A binder for the bacterial cold shock protein CspA faces a site of mixed chemistry. Exposed phenylalanine rings offer a nonpolar surface, while around them lie charged side chains and loop backbone that need polar partners if they are buried. The binder here is a nanobody (VHH) of 122 residues. Nothing is measured in an assay: the structures and all effects on binding are computed predictions.

Target sequence: MAIGTVKWFNPVKGFGFITPDEGGSDAFVHISAVERAGLSTLQEGQRVNYELQPGRNGKSSAENLSVSE

Starting binder: EVQLVESGGGVVQPGGSLRLSCAASGFTFSSYPMYWYRQAAGIERELIASILTSGRANYVDSVKGRFTISRDNSENTMYLQMNSLRAEDTGLYYCASMTLESMRQGGEPDYWGQGTLVTVSS

Computed backbone of the complex, before any changes:
């Protein structure tokens, strides 16, 4: 479980990035993970909980998103 | 070899309609998000609409309510229905697709068609 801040998300392109609170590389987020969380989009600056999970080619993506307080 | 071939462009008066098609081959069409871009003379290519593998459609504000993107996975074809056309819609319209790897790098589409010309003039 990680917490971060949405760096940007483009719903027309279908992806974006989350800046982790702990630092390090930005977390990639695909719109399918946003939809699975019951959200239509993400907003720049939005605080989210997420888990990095391996995607295609073993590279991680943010999953299990929820709005953080 | 991946190929995207647009068709359906033409000359139309303001307020008119056109339907563009994009025939895809050389990849598993249903596994890729598909995009429409347009390019007016002297302006960089701009993204105007997308349709995800789920079928979810997204639009930029300038075309929202006037354009409808759709896909038919059984025919490997994407469509753009353009209604209420305006002079500023004139340009070369491209279909495109983006791999997951390019998305992860924050990049641009990997595959492009040659474009189909739409001219809106009175």
């Amino acid at each position: 479980m990680a917490i971060g801040t949405v760096k940007w998300f483009n719903p027309v392109k279908g992806f974006g990035f989350i800046t982790p609170d702990e630092g390090g590389s930005d977390a990639f987020v695909h719109i399918s993970a946003v939809e699975r969380a019951g959200l239509s989009t993400l907003q720049e600056g939005q605080r989210v909980n997420y888990e990095l999970q391996p995607g295609r080619n073993g590279k991680s993506s943010a999953e299990n998103l929820s709005v953080s307080e | 070899e991946v190929q995207l071939v647009e068709s359906g462009g033409g000359v139309v008066q303001p307020g008119g309609s056109l339907r563009l098609s994009c025939a895809a081959s050389g990849f598993t069409f249903s596994s890729y998000p598909m995009y429409w871009y347009r390019q007016a003379a002297g302006i960089e290519r701009e993204l105007i609409a997308s349709i995800l593998t789920s079928g979810r459609a997204n639009y930029v504000d300038s075309v929202k309510g006037r354009f409808t993107i759709s896909r038919d996975n059984s025919e490997n074809t994407m469509y753009l229905q353009m209604n209420s056309l305006r002079a500023e819609d004139t340009g070369l319209y491209y279909c495109a697709s983006m791999t997951l790897e390019s998305m992860r790098q924050g990049g641009e589409p990997d595959y492009w068609g040659q474009g189909t010309l739409v001219t809106v003039s009175s």

Numbering is sequential along each chain, not by an antibody scheme. In the starting model, binder Y35, L47, S50 and N58 meet the target's P11–K13 loop, while binder M98, L100, M103 and R104 cover the target's strand residues F15 and F28. Binder R56, E101 and E108 form salt bridges with target E35, K59 and K13, respectively. All changes are in the binder, and each variant is compared with the parent sequence, the best design up to that point.

## Variant 1: S50T/Y59W

Is a gain, a loss or no change in binding expected from S50T/Y59W?

Prediction: A loss. In the parent sequence, S50 of CDR2 lies against target V12 and hydrogen-bonds to its backbone, while binder Y59 only grazes that valine. The variant cannot be placed reliably on the target. Threonine's extra methyl may crowd the hydrogen bond, although the larger tryptophan could also be responsible. Neither change is kept.

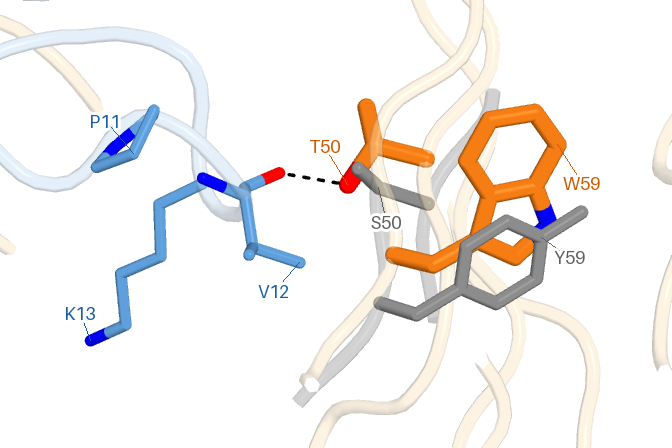
S50T/Y59W is shown with old side chains in gray, new ones in orange and target P11, V12 and K13 in blue. Only one of the repeated predictions is pictured each time, with dashes for its possible hydrogen bonds; a bond that most other predictions lack is treated as absent in the text.

## Variant 2: L100V/M103L

Does L100V/M103L leave predicted binding unchanged?

Prediction: No, binding goes down. In the parent's CDR3, L100 rests on target F28, and M103 spans target F15 and F28. Both replacements are hydrophobic but shorter, so they may fail to reach the rings. No dependable binding geometry emerges to check that idea, and the parent sequence stays.

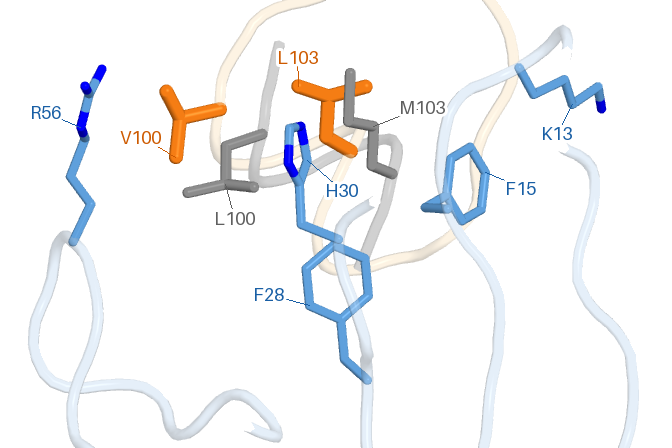
L100V/M103L is overlaid on the parent pose near target K13, F15, F28 and H30.

## Variant 3: Y35V/S50E

What impact does Y35V/S50E have on modelled binding strength?

Prediction: Binding strength decreases. Y35 of CDR1 lies along target K13 and hydrogen-bonds to its backbone, much as binder S50 does with target V12. Valine has no hydroxyl, and glutamate brings length and charge to a small polar position. Either could disturb the hold on this loop, but the variant's placement is uncertain. Both are discarded.

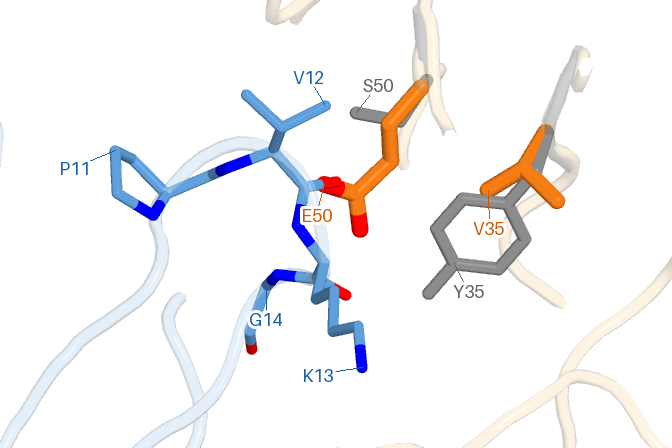
Y35V/S50E is superimposed on the parent pose beside target P11, V12, K13 and G14.

## Variant 4: S50D/R104Y

Is the S50D/R104Y variant expected to hold onto the target as well as before?

Prediction: No, it holds on less well. Binder R104 leans against target F28 and K59, with hydrogen bonds to target S61 and the backbone of K59 and S60. Tyrosine is unlikely to reproduce that network, and aspartate lacks the hydroxyl that binder S50 offers target V12. Without a trustworthy pose or separate tests, the two effects cannot be untangled. The parent sequence is retained.

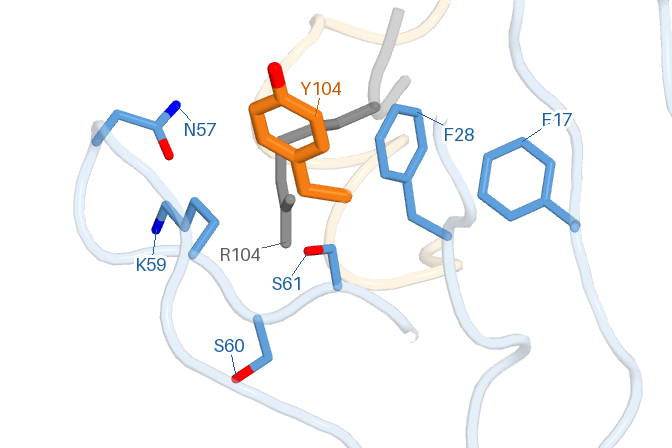
R104Y is shown among target F17, F28, N57, K59, S60 and S61.

## Variant 5: M98F

Weaker or stronger in the model: the binder with M98F?

Prediction: Weaker. Binder M98 sits against target F15, and with phenylalanine in its place no convincing complex forms. Aromatic rings can pair well, but only at a suitable distance and angle. A rigid ring probably fits this space less readily than flexible methionine, which stays.

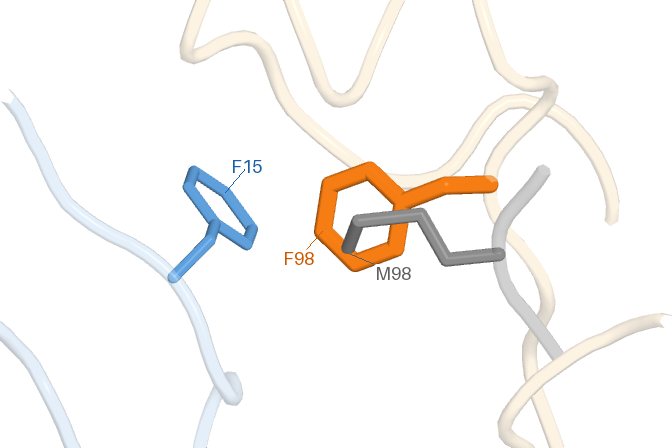
M98F is shown next to target F15.

## Variant 6: Q105R

With Q105R, is computed binding tightened or loosened?

Prediction: Seemingly neither. Neither glutamine nor arginine makes a lasting contact with the target from this CDR3 position, so the added charge presumably faces solvent. The parent sequence keeps Q105.

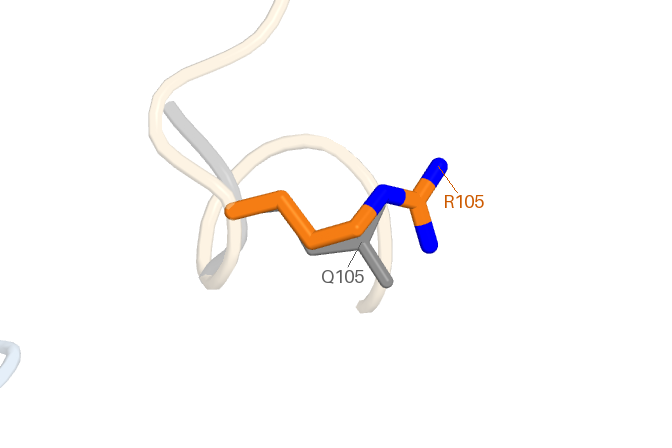
Q105R is shown with no target residue close enough to draw.

## Variant 7: S50V/M103F

Does S50V/M103F bring a predicted gain, a loss or no change?

Prediction: A loss. Valine cannot make the side-chain hydrogen bond that serine offers the backbone of target V12. Phenylalanine, meanwhile, may be too rigid to lie across target F15 and F28 as binder M103 does. The model settles on no clear arrangement, leaving both explanations open, and the pair is dropped.

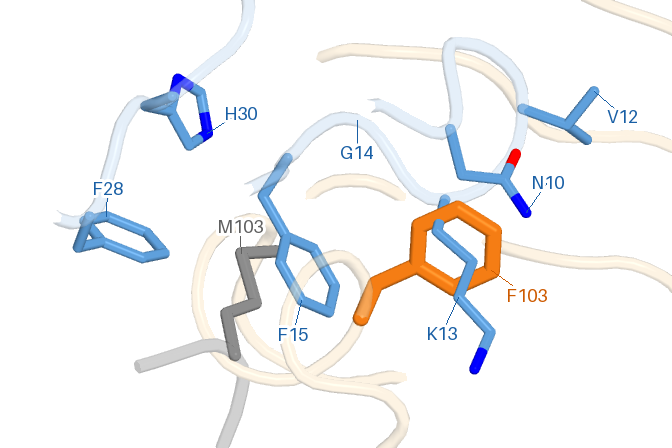
M103F is laid onto the parent pose near target K13, F15, F28 and H30.

## Variant 8: Y35I

Is modelled binding the same after Y35I?

Prediction: No, binding goes down. Isoleucine remains hydrophobic but lacks the reach and hydroxyl with which tyrosine meets target K13 and its backbone. Although the variant's pose is unresolved, this isolated change suggests that nonpolar bulk alone is insufficient here. Binder Y35 stays.

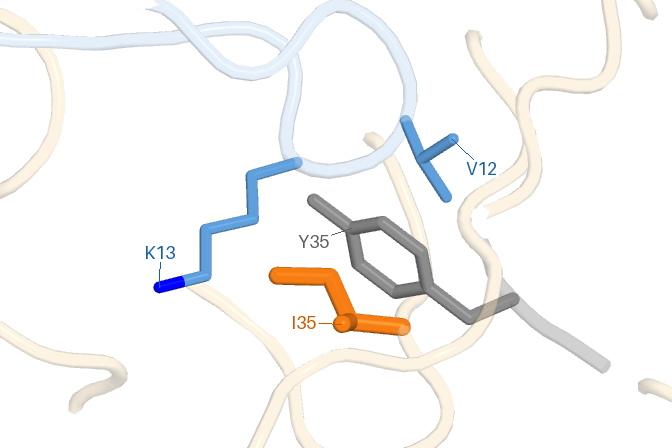
Y35I is shown beside target V12 and K13.

## Variant 9: N58G/R104Q

How does N58G/R104Q affect predicted binding strength?

Prediction: Binding strength increases greatly. Binder N58 contacts target P11 and V12 and hydrogen-bonds to the P11 backbone, whereas G58 only brushes V12. Binder Q104 keeps arginine's packing against target F28 and K59, but hydrogen-bonds to target N57 instead of the K59–S61 stretch. The salt bridge from binder E101 to target K59 also disappears.

These contacts alone do not explain the gain. Glycine may relieve crowding, and neutral glutamine may sit more comfortably beside a lysine, but neither can be credited separately. This variant becomes the parent sequence.

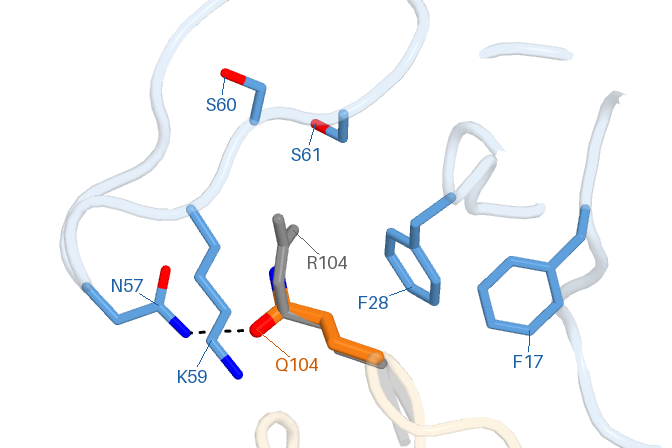
R104Q is shown with target F17, F28, N57, K59, S60 and S61.

## Variant 10: P33A/G107Y

In the model, does the P33A/G107Y variant grip the target as well as its parent?

Prediction: Yes, and even better. Position 33 in CDR1 has no persistent target contact before or after. Binder G107 skims target K13 and F15, while Y107 has no steady partner, and binder E108 loses its salt bridge to K13. The benefit may come indirectly, through the shape of the binder's loops, since no new contact accounts for it. Both changes are carried forward.

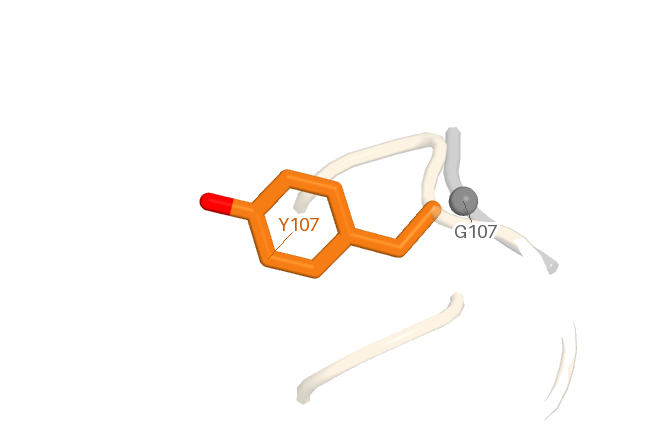
G107Y is shown without target residues, as none lies near enough.

## Variant 11: G58F/Q105Y

Is the binder with G58F/Q105Y expected to be weaker or stronger?

Prediction: Weaker. Binder F58 now presses against target V12 and I31, and Y105 against target K59, where the old residues make only glancing contacts. However, binder R56 loses its packing with I31 and the hydrogen bond it makes in the parent to the backbone of target P11. The ring at 58 may displace that arginine, though Y105 could contribute to the loss. Neither is adopted.

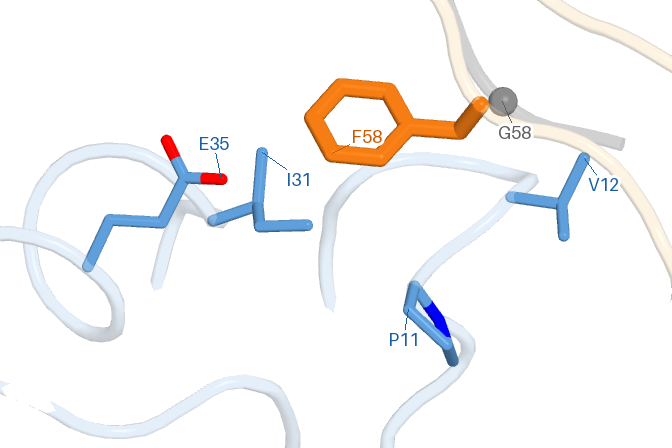
G58F is shown with target P11, V12, I31 and E35.

## Variant 12: S50D/R56L

Does S50D/R56L tighten or loosen predicted binding?

Prediction: It loosens it greatly, by the look of it. Binder R56 links the target's P11 backbone to helical I31 and E35, forming a salt bridge with the glutamate. Leucine can supply neither polar interaction, and aspartate at 50 may put an unpaired charge beside target V12. Both explanations are inferences, because the variant has no credible docked position. The parent sequence stands.

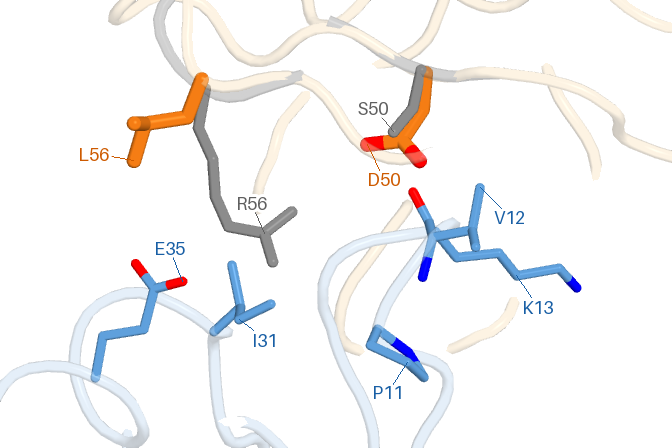
S50D/R56L is overlaid on the parent pose with target P11, V12, K13, I31 and E35.

## Variant 13: T99S

What does T99S do to computed binding strength?

Prediction: Binding strength increases. Neither threonine nor serine touches the target consistently, so contacts offer no explanation. Removing a methyl group might help the neighbouring binder residues M98 and L100 settle against the target's rings. S99 joins the parent sequence.

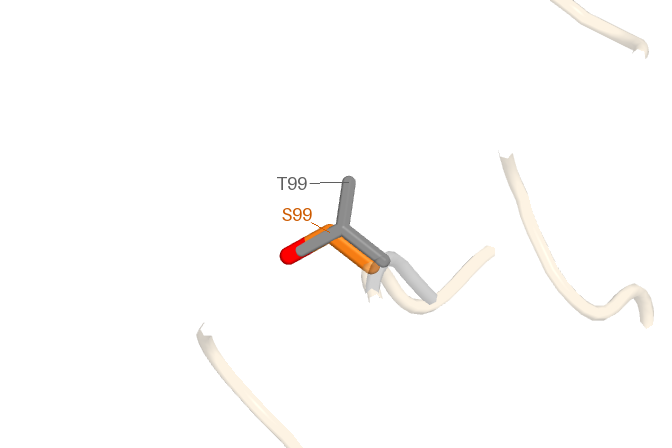
T99S is shown with no target residue within drawing range.

## Variant 14: M98L

Does M98L leave expected binding as it is?

Prediction: Yes, essentially unchanged. Leucine rests against target F15 just as methionine does. Together with M98F, this suggests that the position accepts a medium aliphatic side chain more readily than an aromatic ring. The parent sequence keeps M98.

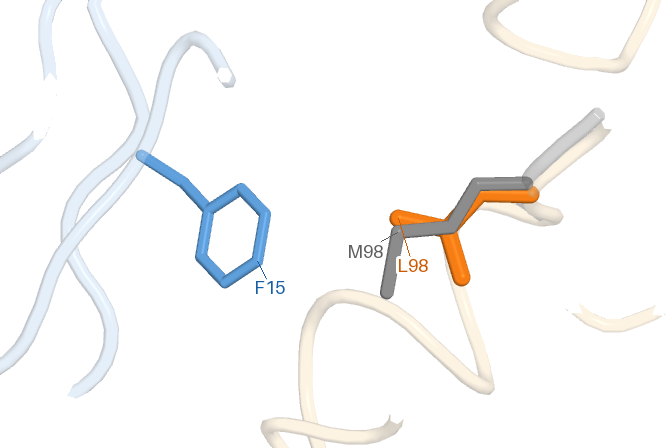
M98L is shown beside target F15.

## Variant 15: S50P/E101D

Gain, loss or no change in modelled binding from S50P/E101D?

Prediction: A large loss. Proline removes the hydroxyl that binder S50 presents to target V12 and may distort the binder's backbone. Binder E101 only grazes target N57 and K59, so proline is the likelier cause, although the paired changes and an ill-defined complex leave that unproven. Both are set aside.

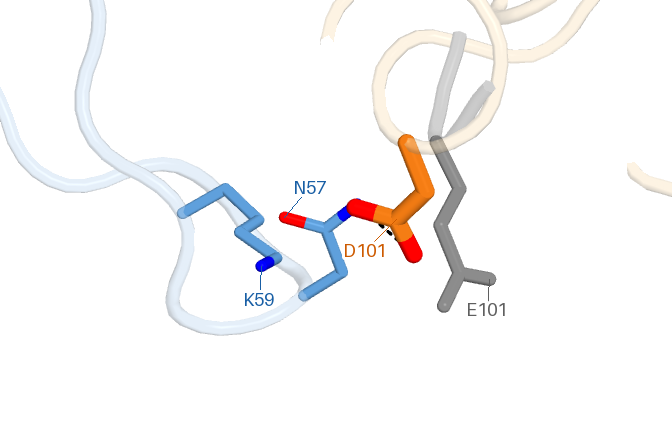
E101D is shown near target N57 and K59.

## Variant 16: G58N/Q104R

Is the G58N/Q104R variant predicted to hold the target as firmly as its parent?

Prediction: No, it holds on less well. Restored binder N58 contacts target P11 and V12, and R104 exchanges glutamine's hydrogen bond to target N57 for bonds to S61 and the K59 backbone. Binder R56 again loses its contacts with target P11 and I31. Since that also happens with G58F/Q105Y, a side chain at 58 may obstruct R56, though neither variant isolates the effect. G58 and Q104 remain.

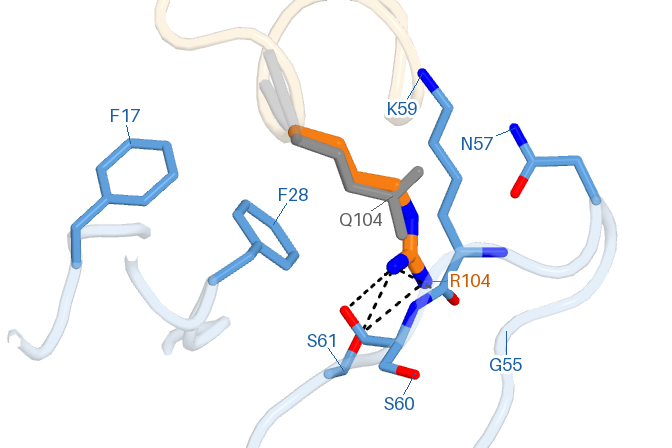
Q104R is shown among target F17, F28, N57, K59, S60 and S61.

## Variant 17: Y35D

Weaker or stronger, as computed: the binder with Y35D?

Prediction: Much weaker. Aspartate forms a salt bridge with target K13 in place of tyrosine's packing and backbone hydrogen bond. Binder S50 also loses its hydrogen bond to target V12, and binder R56 loses its bond to target P11 and its packing against E35. Tyrosine seems to help align the whole loop contact in a way the charge pair cannot. The change is rejected.

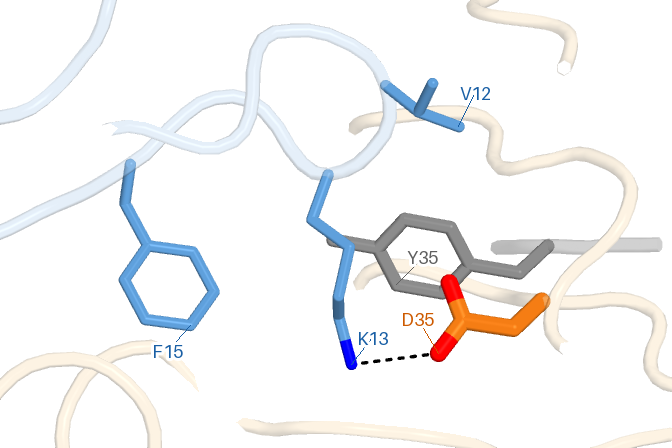
Y35D is shown with target V12, K13 and F15.

## What this target wants

The best design comes from variant 13 and carries P33A/N58G/T99S/R104Q/G107Y. It is predicted to bind far better than the starting binder, with a confidently modelled interface.

Final binder: EVQLVESGGGVVQPGGSLRLSCAASGFTFSSYAMYWYRQAAGIERELIASILTSGRAGYVDSVKGRFTISRDNSENTMYLQMNSLRAEDTGLYYCASMSLESMQQGYEPDYWGQGTLVTVSS

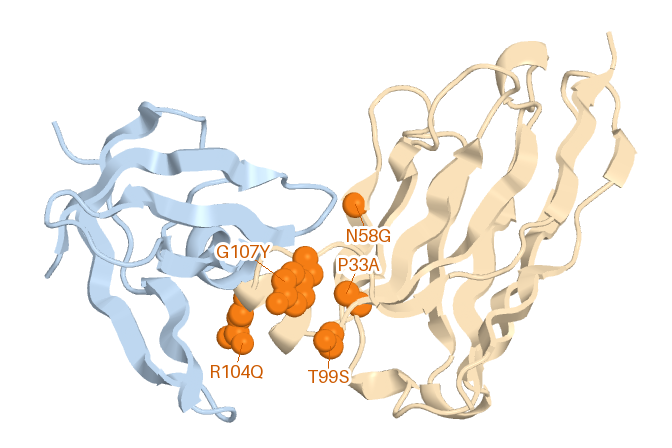
The whole final complex shows the target in pale blue and the binder in pale orange, with side chains that differ from the start as orange spheres.

At the target's P11–K13 loop, the predictions favor hydrogen bonds to the backbone, supported by close packing. The binder provides these with tyrosine at 35 and a small serine at 50, backed by nonpolar framework L47, while its long R56 reaches both the loop and target E35. Every variant replacing S50 or R56 fares worse, although each also carries another change.

Over target F15 and F28, the predictions favor aliphatic side chains with enough reach: methionine or leucine at binder position 98, leucine at 100 and methionine at 103. They also favor glycine at 58 together with neutral glutamine at 104, and, away from steady contact, S99 and the A33/Y107 pair.

The predictions argue against shortening binder Y35, placing phenylalanine at 98 or crowding R56. They also give no reason to pursue contacts for their own sake: modelled binding can improve as salt bridges disappear, and can fall sharply when a new one comes at the expense of hydrogen bonds to the target's loop.